# Substitutions in a nanobody designed against ribosomal protein uS15

The target was uS15, a small ribosomal subunit protein from Dehalococcoides mccartyi. Its site was largely helical, combining hydrophobic side chains with glutamates and other polar residues.

Target sequence: MDKQEKSLIINEFKKSENDTGSTEVQVALLTARIHQLTTHMIANKHDFHTKRSLLTLVGRRRRLLSYMRNNNGAGYQELIANLGLRK

Starting nanobody: EVQLVESGGGLVQPGGSLRLSCAASGFVFYIFDMSWVRQAPGKGLEWIGRIDTGGSTYYNPSLKSLVTISRDNSKNTLYLQMNSLRAEDTATYYCARGGFTGGPLGYWGQGTTVTVSS

In silico complex, binder last:
């Protein structure tokens, strides 16, 4: 994921001017990286290292979303609607 | 700044087909659901459908046989293919970022007008 894309994501999801690590920012950055790795996997089906990385990122995103759902239900609903994430 | 610009509208005969485009800029297109909605003259908004980030599509049941939504993430472009158009499909068509059923449509374009008439 290039620097410009990362900046666009951070700026859109940050909670304050200096926020680069909020749960919303982390979920959005993970979502972008998951899509990039998924695209790579379609082209390179036997790349075990990329598959392992993808599964790791999906697990991390799931845990962050579960944390949000339990601690900020309204924020969780807004984030999943924006990013097309269900459940 | 987030921008969505619809194009491809115009006059078409009944039974005809038309493909609308929506050019997106100012955000990372491929991480968002995208939606199409329309508004006929003097009517409320009607949801057409949604396409998620994985390419799965969800349609208004009354329109499902007439429309196909697609996206090209390399071109930051959302598409609406409409077939077998009828006079009742005359409307302004809008693209929107996000899932219509999942929350408010925060960003949408100025629209492109489709007129279906003899």
């Amino acid at each position: 994921m290039d620097k410009q894309e990362k900046s666009l994501i951070i700026n859109e999801f940050k909670k304050s001017e200096n926020d680069t690590g909020s749960t919303e920012v982390q979920v959005a950055l993970l979502t972008a990286r998951i899509h990039q790795l998924t695209t790579h996997m379609i082209a390179n089906k036997h790349d075990f290292h990329t598959k392992r990385s993808l599964l790791t990122l999906v697990g991390r995103r799931r845990r962050l979303l579960s944390y949000m759902r339990n601690n900020n239900g309204a924020g969780y609903q807004e984030l999943i609607a924006n990013l097309g994430l269900r459940k | 700044e987030v921008q969505l610009v619809e194009s491809g509208g115009g006059l078409v005969q009944p039974g005809g087909s038309l493909r609308l485009s929506c050019a997106a800029s100012g955000f990372v297109f491929y991480i968002f659901d995208m939606s199409w909605v329309r508004q006929a003259p003097g009517k409320g908004l009607e949801w057409i459908g949604r396409i998620d980030t994985g390419g799965s599509t969800y349609y208004n049941p009354s329109l499902k046989s007439l429309v196909t939504i697609s996206r090209d993430n390399s071109k930051n472009t959302l598409y609406l293919q409409m077939n077998s158009l009828r006079a009742e499909d005359t409307a302004t068509y809008y693209c929107a970022r996000g899932g219509f059923t999942g929350g408010p449509l925060g960003y949408w374009g100025q629209g492109t007008t489709v007129t279906v008439s003899s």

No binding was measured; all structures and outcomes came from computational prediction. Numbering is sequential along each chain rather than by an antibody scheme, and residues belong to the nanobody unless assigned to the target. Each step modified the current lead, the best design so far, and substitutions were carried forward only where stated.

## Tyrosine 30 to alanine

In CDR1, Tyr30 hydrogen-bonded to target Glu5 and Gln36 and lay against target Glu5, Ala32 and His35. Relative to the starting design, alanine was predicted to strongly disfavor complex formation. No reliable pose emerged, suggesting that the ring and its hydroxyl anchored the loop.

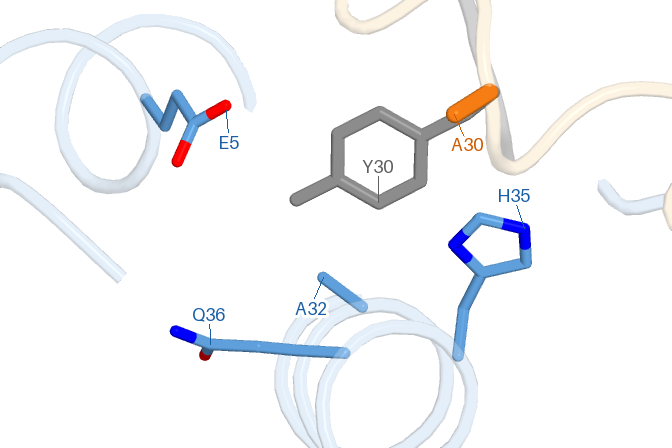
Tyrosine 30 to alanine, with the old side chain gray, the new one orange, and target Glu5, Ala32, His35 and Gln36 blue. Dashes in these pictures mark polar contacts in a single prediction; the description keeps to bonds found in a majority of the models.

## Tyrosine 30 to glycine, isoleucine 31 to leucine, glycine 103 to aspartate

Beside Tyr30, Ile31 contacted target Ile9, Thr31, Ala32 and Leu83, while Gly103 in CDR3 grazed target Ala81. Predicted binding was much weaker than for the current lead. The nanobody could not be placed confidently, for which losing Tyr30 may have sufficed.

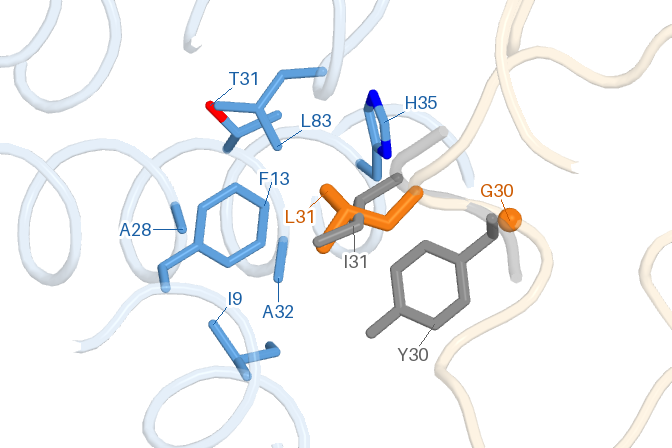
Isoleucine 31 to leucine and tyrosine 30 to glycine, near target Ile9, Ala32 and His35.

## Isoleucine 31 to tyrosine, arginine 97 to glutamate, glycine 103 to isoleucine

Ile31 occupied a mostly nonpolar patch, Gly103 was peripheral, and Arg97 in CDR3 formed a salt bridge with target Glu12. The computed effect on binding was a large decrease. No dependable pose remained; crowding at position 31 and charge repulsion at 97 were both plausible causes.

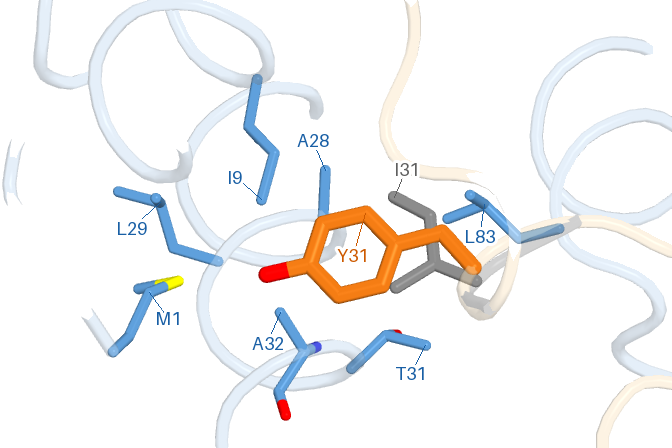
Isoleucine 31 to tyrosine, overlaid on the earlier pose near target Ile9, Ala32 and Leu83.

## Valine 28 to tryptophan, tyrosine 30 to tryptophan, threonine 53 to asparagine

Val28 rested on target Glu5, Leu8 and Ile9, sharing the first with Tyr30, while Thr53 in CDR2 brushed target His35 and Leu83. The substitutions were predicted to strongly disfavor association. The binding geometry became uncertain, perhaps because two indole rings were too bulky.

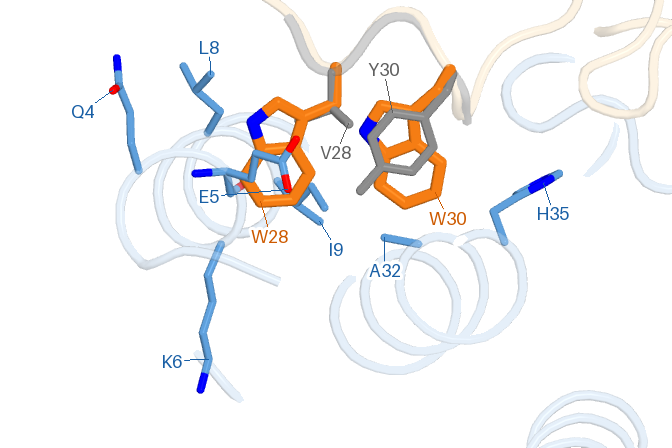
Valine 28 and tyrosine 30 to tryptophan, overlaid on the earlier pose near target Glu5, Leu8 and His35.

## Phenylalanine 27 to isoleucine, tyrosine 30 to asparagine, aspartate 33 to isoleucine

On either side of the hydrogen-bonded Tyr30, Phe27 skimmed target Leu8 and Glu12, and Asp33 met target Gly84. Modelled binding strength fell far below that of the current lead. Without a credible pose, the three effects could not be separated.

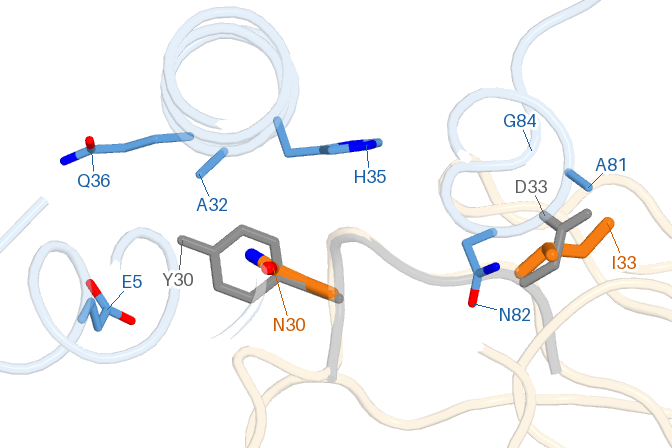
Aspartate 33 to isoleucine and tyrosine 30 to asparagine, near target Gly84 and His35.

## Valine 28 to isoleucine, glycine 99 to isoleucine

Val28 contacted target Glu5, Leu8 and Ile9, and Gly99 in CDR3 lightly touched target Ala81. The predicted change was a steep decrease in binding. No pose was established, possibly because one position or both lacked room for isoleucine.

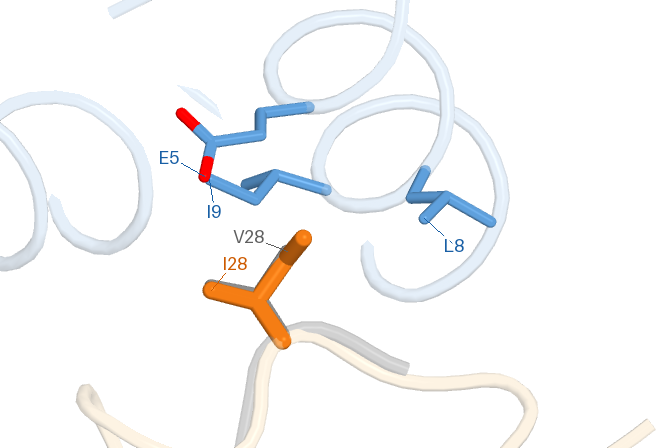
Valine 28 to isoleucine, beside target Glu5, Leu8 and Ile9.

## Aspartate 33 to leucine

Asp33 lay against Gly84 in a target loop. Leucine was predicted to favor complex formation, and this variant became the current lead. Leu33 kept that contact and added a backbone-to-backbone hydrogen bond with target Asn82, while Ile31 reached target Phe13. A nonpolar side chain probably suited this spot better than a carboxylate, which is costly to remove from water.

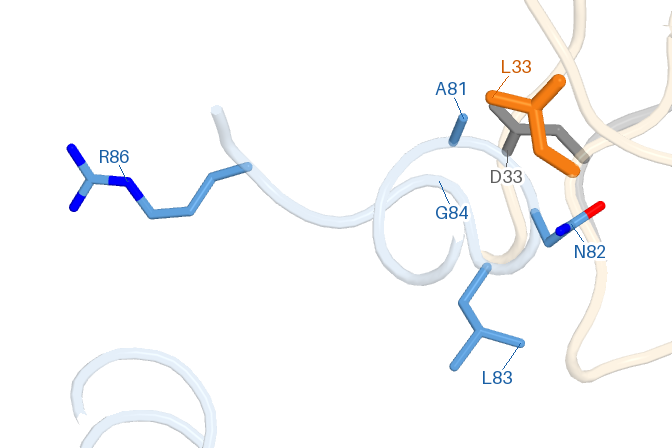
Aspartate 33 to leucine, beside target Asn82 and Gly84.

## Tyrosine 30 to asparagine

Tyr30 still bridged target Glu5 and Gln36. Predicted binding with asparagine was far weaker than for the current lead. The pose became unreliable, suggesting that a short polar group could not replace the ring's reach and surface.

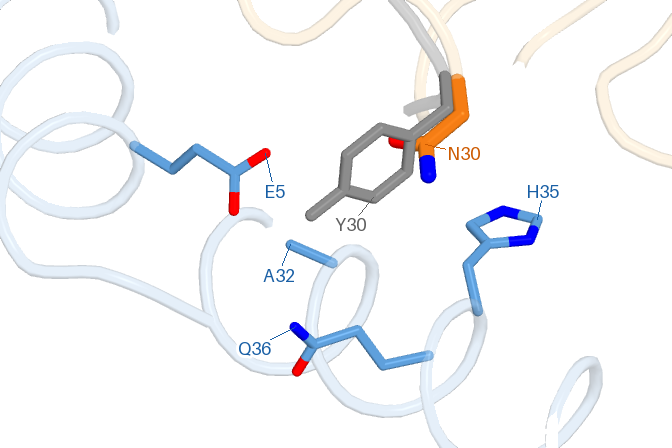
Tyrosine 30 to asparagine, near target Glu5 and Gln36.

## Threonine 53 to tyrosine, glycine 99 to alanine

Thr53 scarcely reached target His35 and Leu83, while Gly99 now shared a backbone hydrogen bond with target Ala81. The computed effect was an increase in binding, and both substitutions were kept. Tyr53 lay against target His35 and hydrogen-bonded to its backbone and to target Thr39. Ala99 retained its bond and added packing against target Ala81, while Tyr30 and Ile31 gained contact with target Gln36 and His35, respectively. Either substitution may have helped by filling unused space.

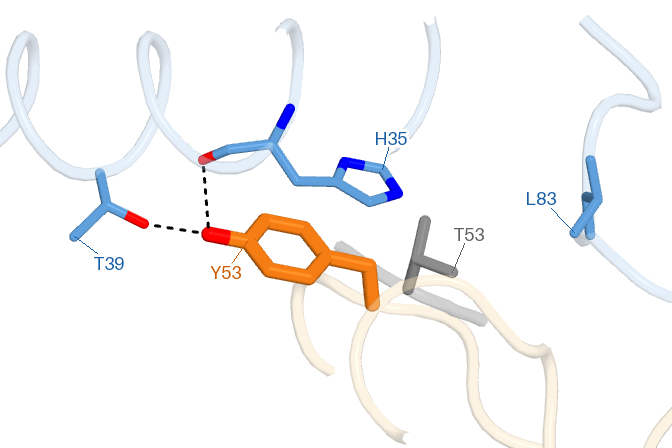
Threonine 53 to tyrosine, beside target His35 and Thr39.

## Tyrosine 30 to leucine, glycine 98 to phenylalanine, tyrosine 107 to histidine

Tyr30 was extensively engaged, whereas in CDR3 Gly98 only grazed target Ala81 and Asn82, and Tyr107 target Glu12. The combination was predicted to strongly disfavor the complex. Leu30 touched target His35 and Gln36, bonding to the former through its backbone, but both tyrosine hydrogen bonds vanished, as did the Ala99 bond. These losses probably mattered, and Phe98 and His107 added no contacts.

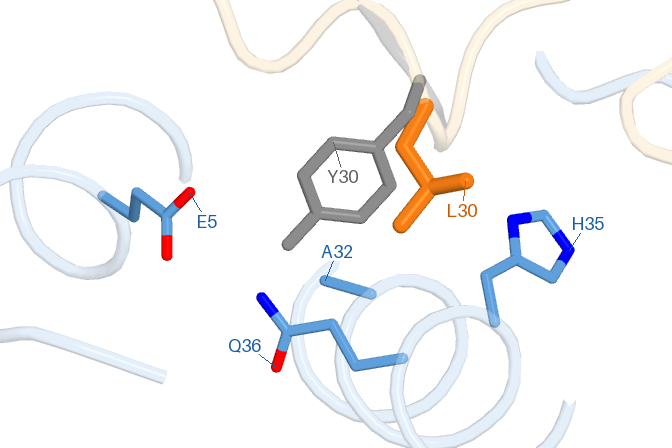
Tyrosine 30 to leucine, near target His35 and Gln36.

## Tyrosine 30 to serine, phenylalanine 32 to tryptophan, arginine 50 to aspartate

Near the Tyr30 anchor, Phe32 contacted target Glu12, Phe13, Asn82 and Leu83; Arg50 in CDR2 had no stable partner. Modelled binding was much weaker than for the current lead. Ser30 merely brushed target His35, Trp32 kept only target Phe13 and Asn82, and Tyr53 and Ala99 lost their hydrogen bonds. A new salt bridge from Asp50 to target Arg86 apparently could not compensate.

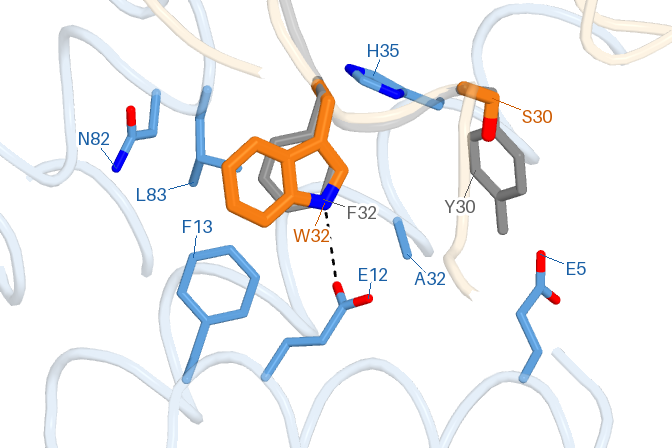
Phenylalanine 32 to tryptophan and tyrosine 30 to serine, near target Phe13, His35 and Asn82.

## Glycine 26 to leucine, isoleucine 31 to proline, tyrosine 53 to leucine

Gly26 in CDR1 skimmed target Leu8, Ile31 filled its nonpolar patch, and Tyr53 bonded to target His35 and Thr39. The prediction was a large decrease in binding. No trustworthy pose resulted; proline may have distorted CDR1, although its effect was not isolated.

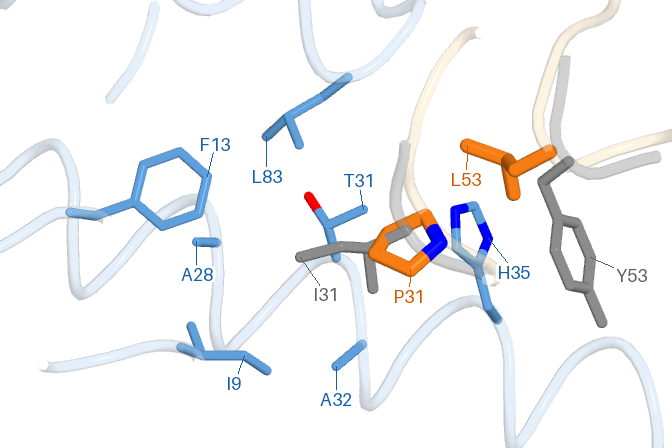
Isoleucine 31 to proline and tyrosine 53 to leucine, overlaid on the earlier pose near target Ile9, His35 and Leu83.

## Tyrosine 53 to threonine, proline 104 to alanine, leucine 105 to phenylalanine

Tyr53 engaged target His35 and Thr39; in CDR3, Pro104 made no lasting contact and Leu105 grazed target Glu78 and Asn82. Predicted complex formation was essentially unaffected, and the current lead stayed. Thr53 lost the tyrosine's hydrogen bonds, and neither Ala104 nor Phe105 engaged the target. Those bonds may therefore have been dispensable, or offset in ways the contacts did not reveal.

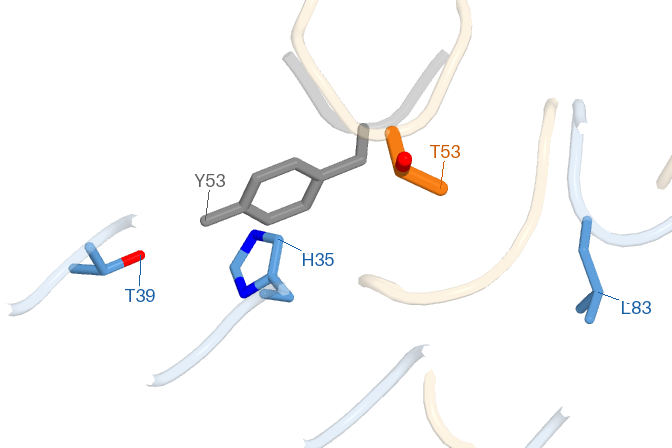
Tyrosine 53 to threonine, beside target His35 and Thr39.

## Tyrosine 30 to threonine

Tyr30 spanned target Glu5, Ala32, His35 and Gln36. Computed binding strength with threonine was far below that of the current lead. Thr30 offered only a backbone hydrogen bond to target His35, again implying a need for the tyrosine side chain.

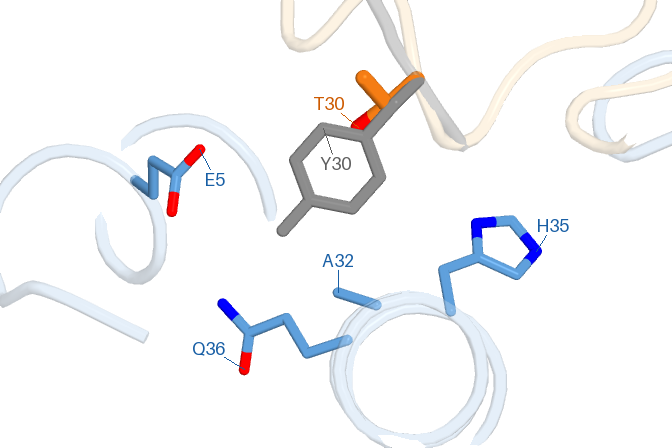
Tyrosine 30 to threonine, near target Glu5 and His35.

## Leucine 33 to alanine

Leu33 touched target Gly84 and bonded to the backbone of target Asn82. The predicted effect was a large decrease in binding. Ala33 kept the bond, but Asp52 took over the contact with target Gly84, and Tyr30, Ile31 and Tyr53 each lost an interaction. Leucine's bulk may have steadied the wider interface in this design.

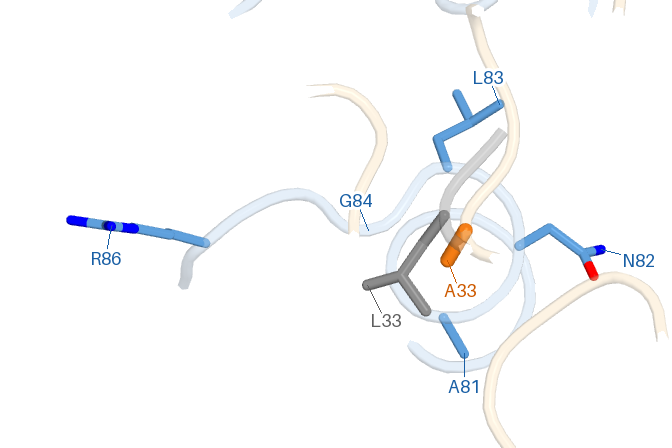
Leucine 33 to alanine, beside target Asn82 and Gly84.

## Leucine 33 to alanine, proline 104 to glycine

Leu33 engaged target Asn82 and Gly84, while Pro104 had no stable partner. The pair was predicted to disfavor complex formation. Ala33 again kept only its backbone bond, and Ile31, Phe32 and Tyr53 each lost an interaction. Gly104 did not engage the target, so the contacts left the milder penalty unexplained.

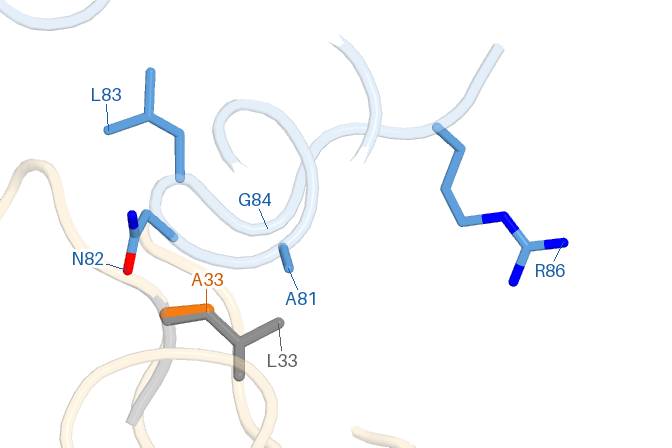
Leucine 33 to alanine, near target Asn82, Leu83 and Gly84.

## Phenylalanine 100 to tyrosine, threonine 101 to glycine, proline 104 to glycine

None of these CDR3 residues consistently touched the target. Predicted binding was stronger than for the current lead, and all three substitutions were carried forward. Tyr100 settled among target Phe13, Glu24, Gly75, Glu78 and Leu79, hydrogen-bonding to target Glu24. The backbones of Ala99 and Tyr100 bonded to target Asn82, and that of Gly101 to target Glu78, while Gly104 stayed unengaged.

In exchange, Phe32 left target Asn82 and Leu83, and Ala99 lost its bond to target Ala81. The glycines may have let the loop rearrange to seat the tyrosine, but no substitution could be credited alone.

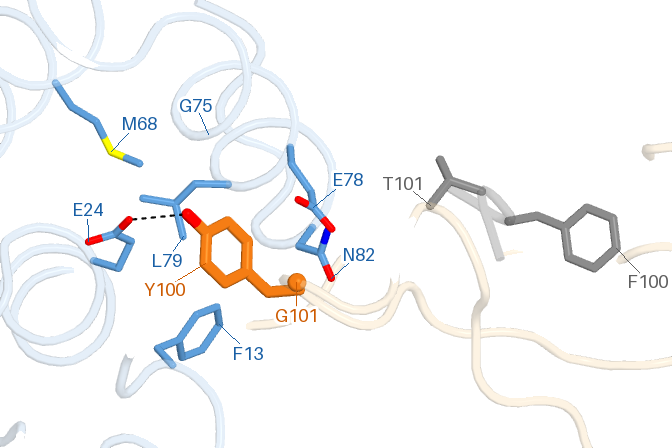
Phenylalanine 100 to tyrosine and threonine 101 to glycine, with the old binder overlaid on the new pose near target Phe13, Glu24 and Glu78.

## Arginine 97 to phenylalanine

Arg97 paired with target Glu12. The computed change was a sharp decrease in binding. Phe97 found no steady partner, and Tyr53 and Ala99 lost hydrogen bonds, suggesting that the salt bridge also helped to position the nanobody.

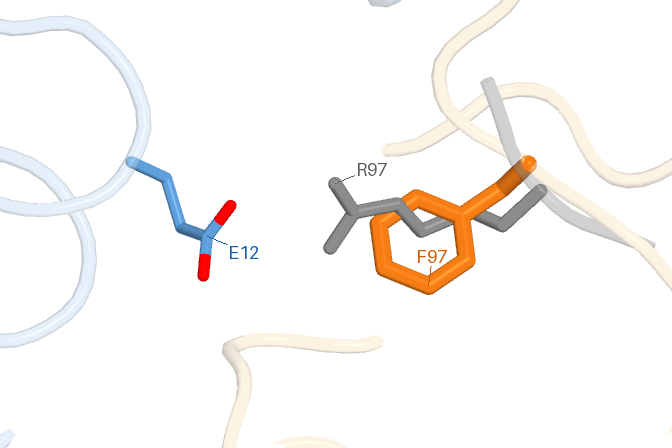
Arginine 97 to phenylalanine, beside target Glu12.

## Leucine 33 to alanine alongside Tyr100

Leu33 still contacted target Asn82 and Gly84. Alanine was predicted to leave complex formation about unchanged, and the current lead was retained. The backbone bond persisted, Asp52 met target Gly84, and new hydrogen bonds joined Tyr100 to target Gly75 and Gly102 to target Glu78. The more engaged CDR3 may have reduced the need for leucine.

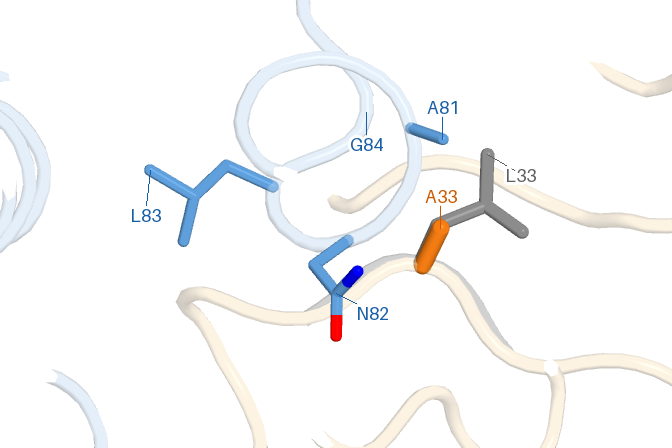
Leucine 33 to alanine, near target Ala81, Asn82 and Gly84.

## The resulting design and the target's preferences

The best design carried Leu33, Tyr53, Ala99, Tyr100, Gly101 and Gly104, and was predicted to bind far better than the starting nanobody.

Final sequence: EVQLVESGGGLVQPGGSLRLSCAASGFVFYIFLMSWVRQAPGKGLEWIGRIDYGGSTYYNPSLKSLVTISRDNSKNTLYLQMNSLRAEDTATYYCARGAYGGGGLGYWGQGTTVTVSS

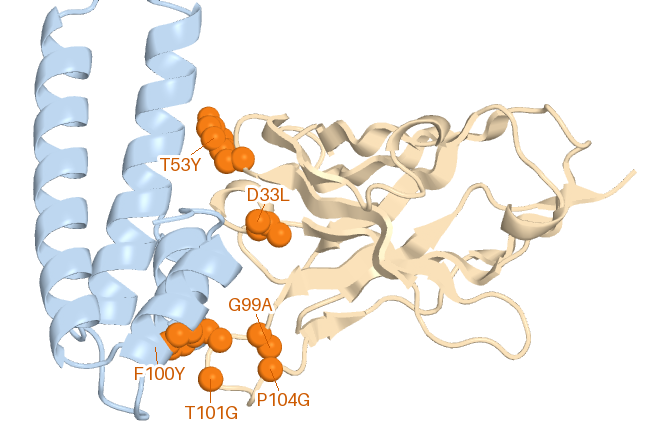
The final complex, with the target pale blue, the nanobody pale orange and the substituted side chains as orange spheres.

The predictions favored an interface anchored by tyrosine at position 30, bridging target Glu5 and Gln36, and by arginine at 97, opposite target Glu12. Hydrophobic Val28, Ile31 and Phe32 covered the patch around target Ile9 and Phe13, although none was varied alone. Position 33 favored leucine over aspartate, with alanine tolerated only after CDR3 had gained contacts.

In CDR3, the predictions favored a tyrosine at 100 reaching target Glu24, flanked by small residues whose backbones bonded to target Glu78 and Asn82. Tyrosine at 53 added contacts of less certain value. The predictions argued most clearly against replacing Tyr30 or removing the Arg97 salt bridge and, more tentatively, against extra bulk at 28, 31 or 99 and proline at 31.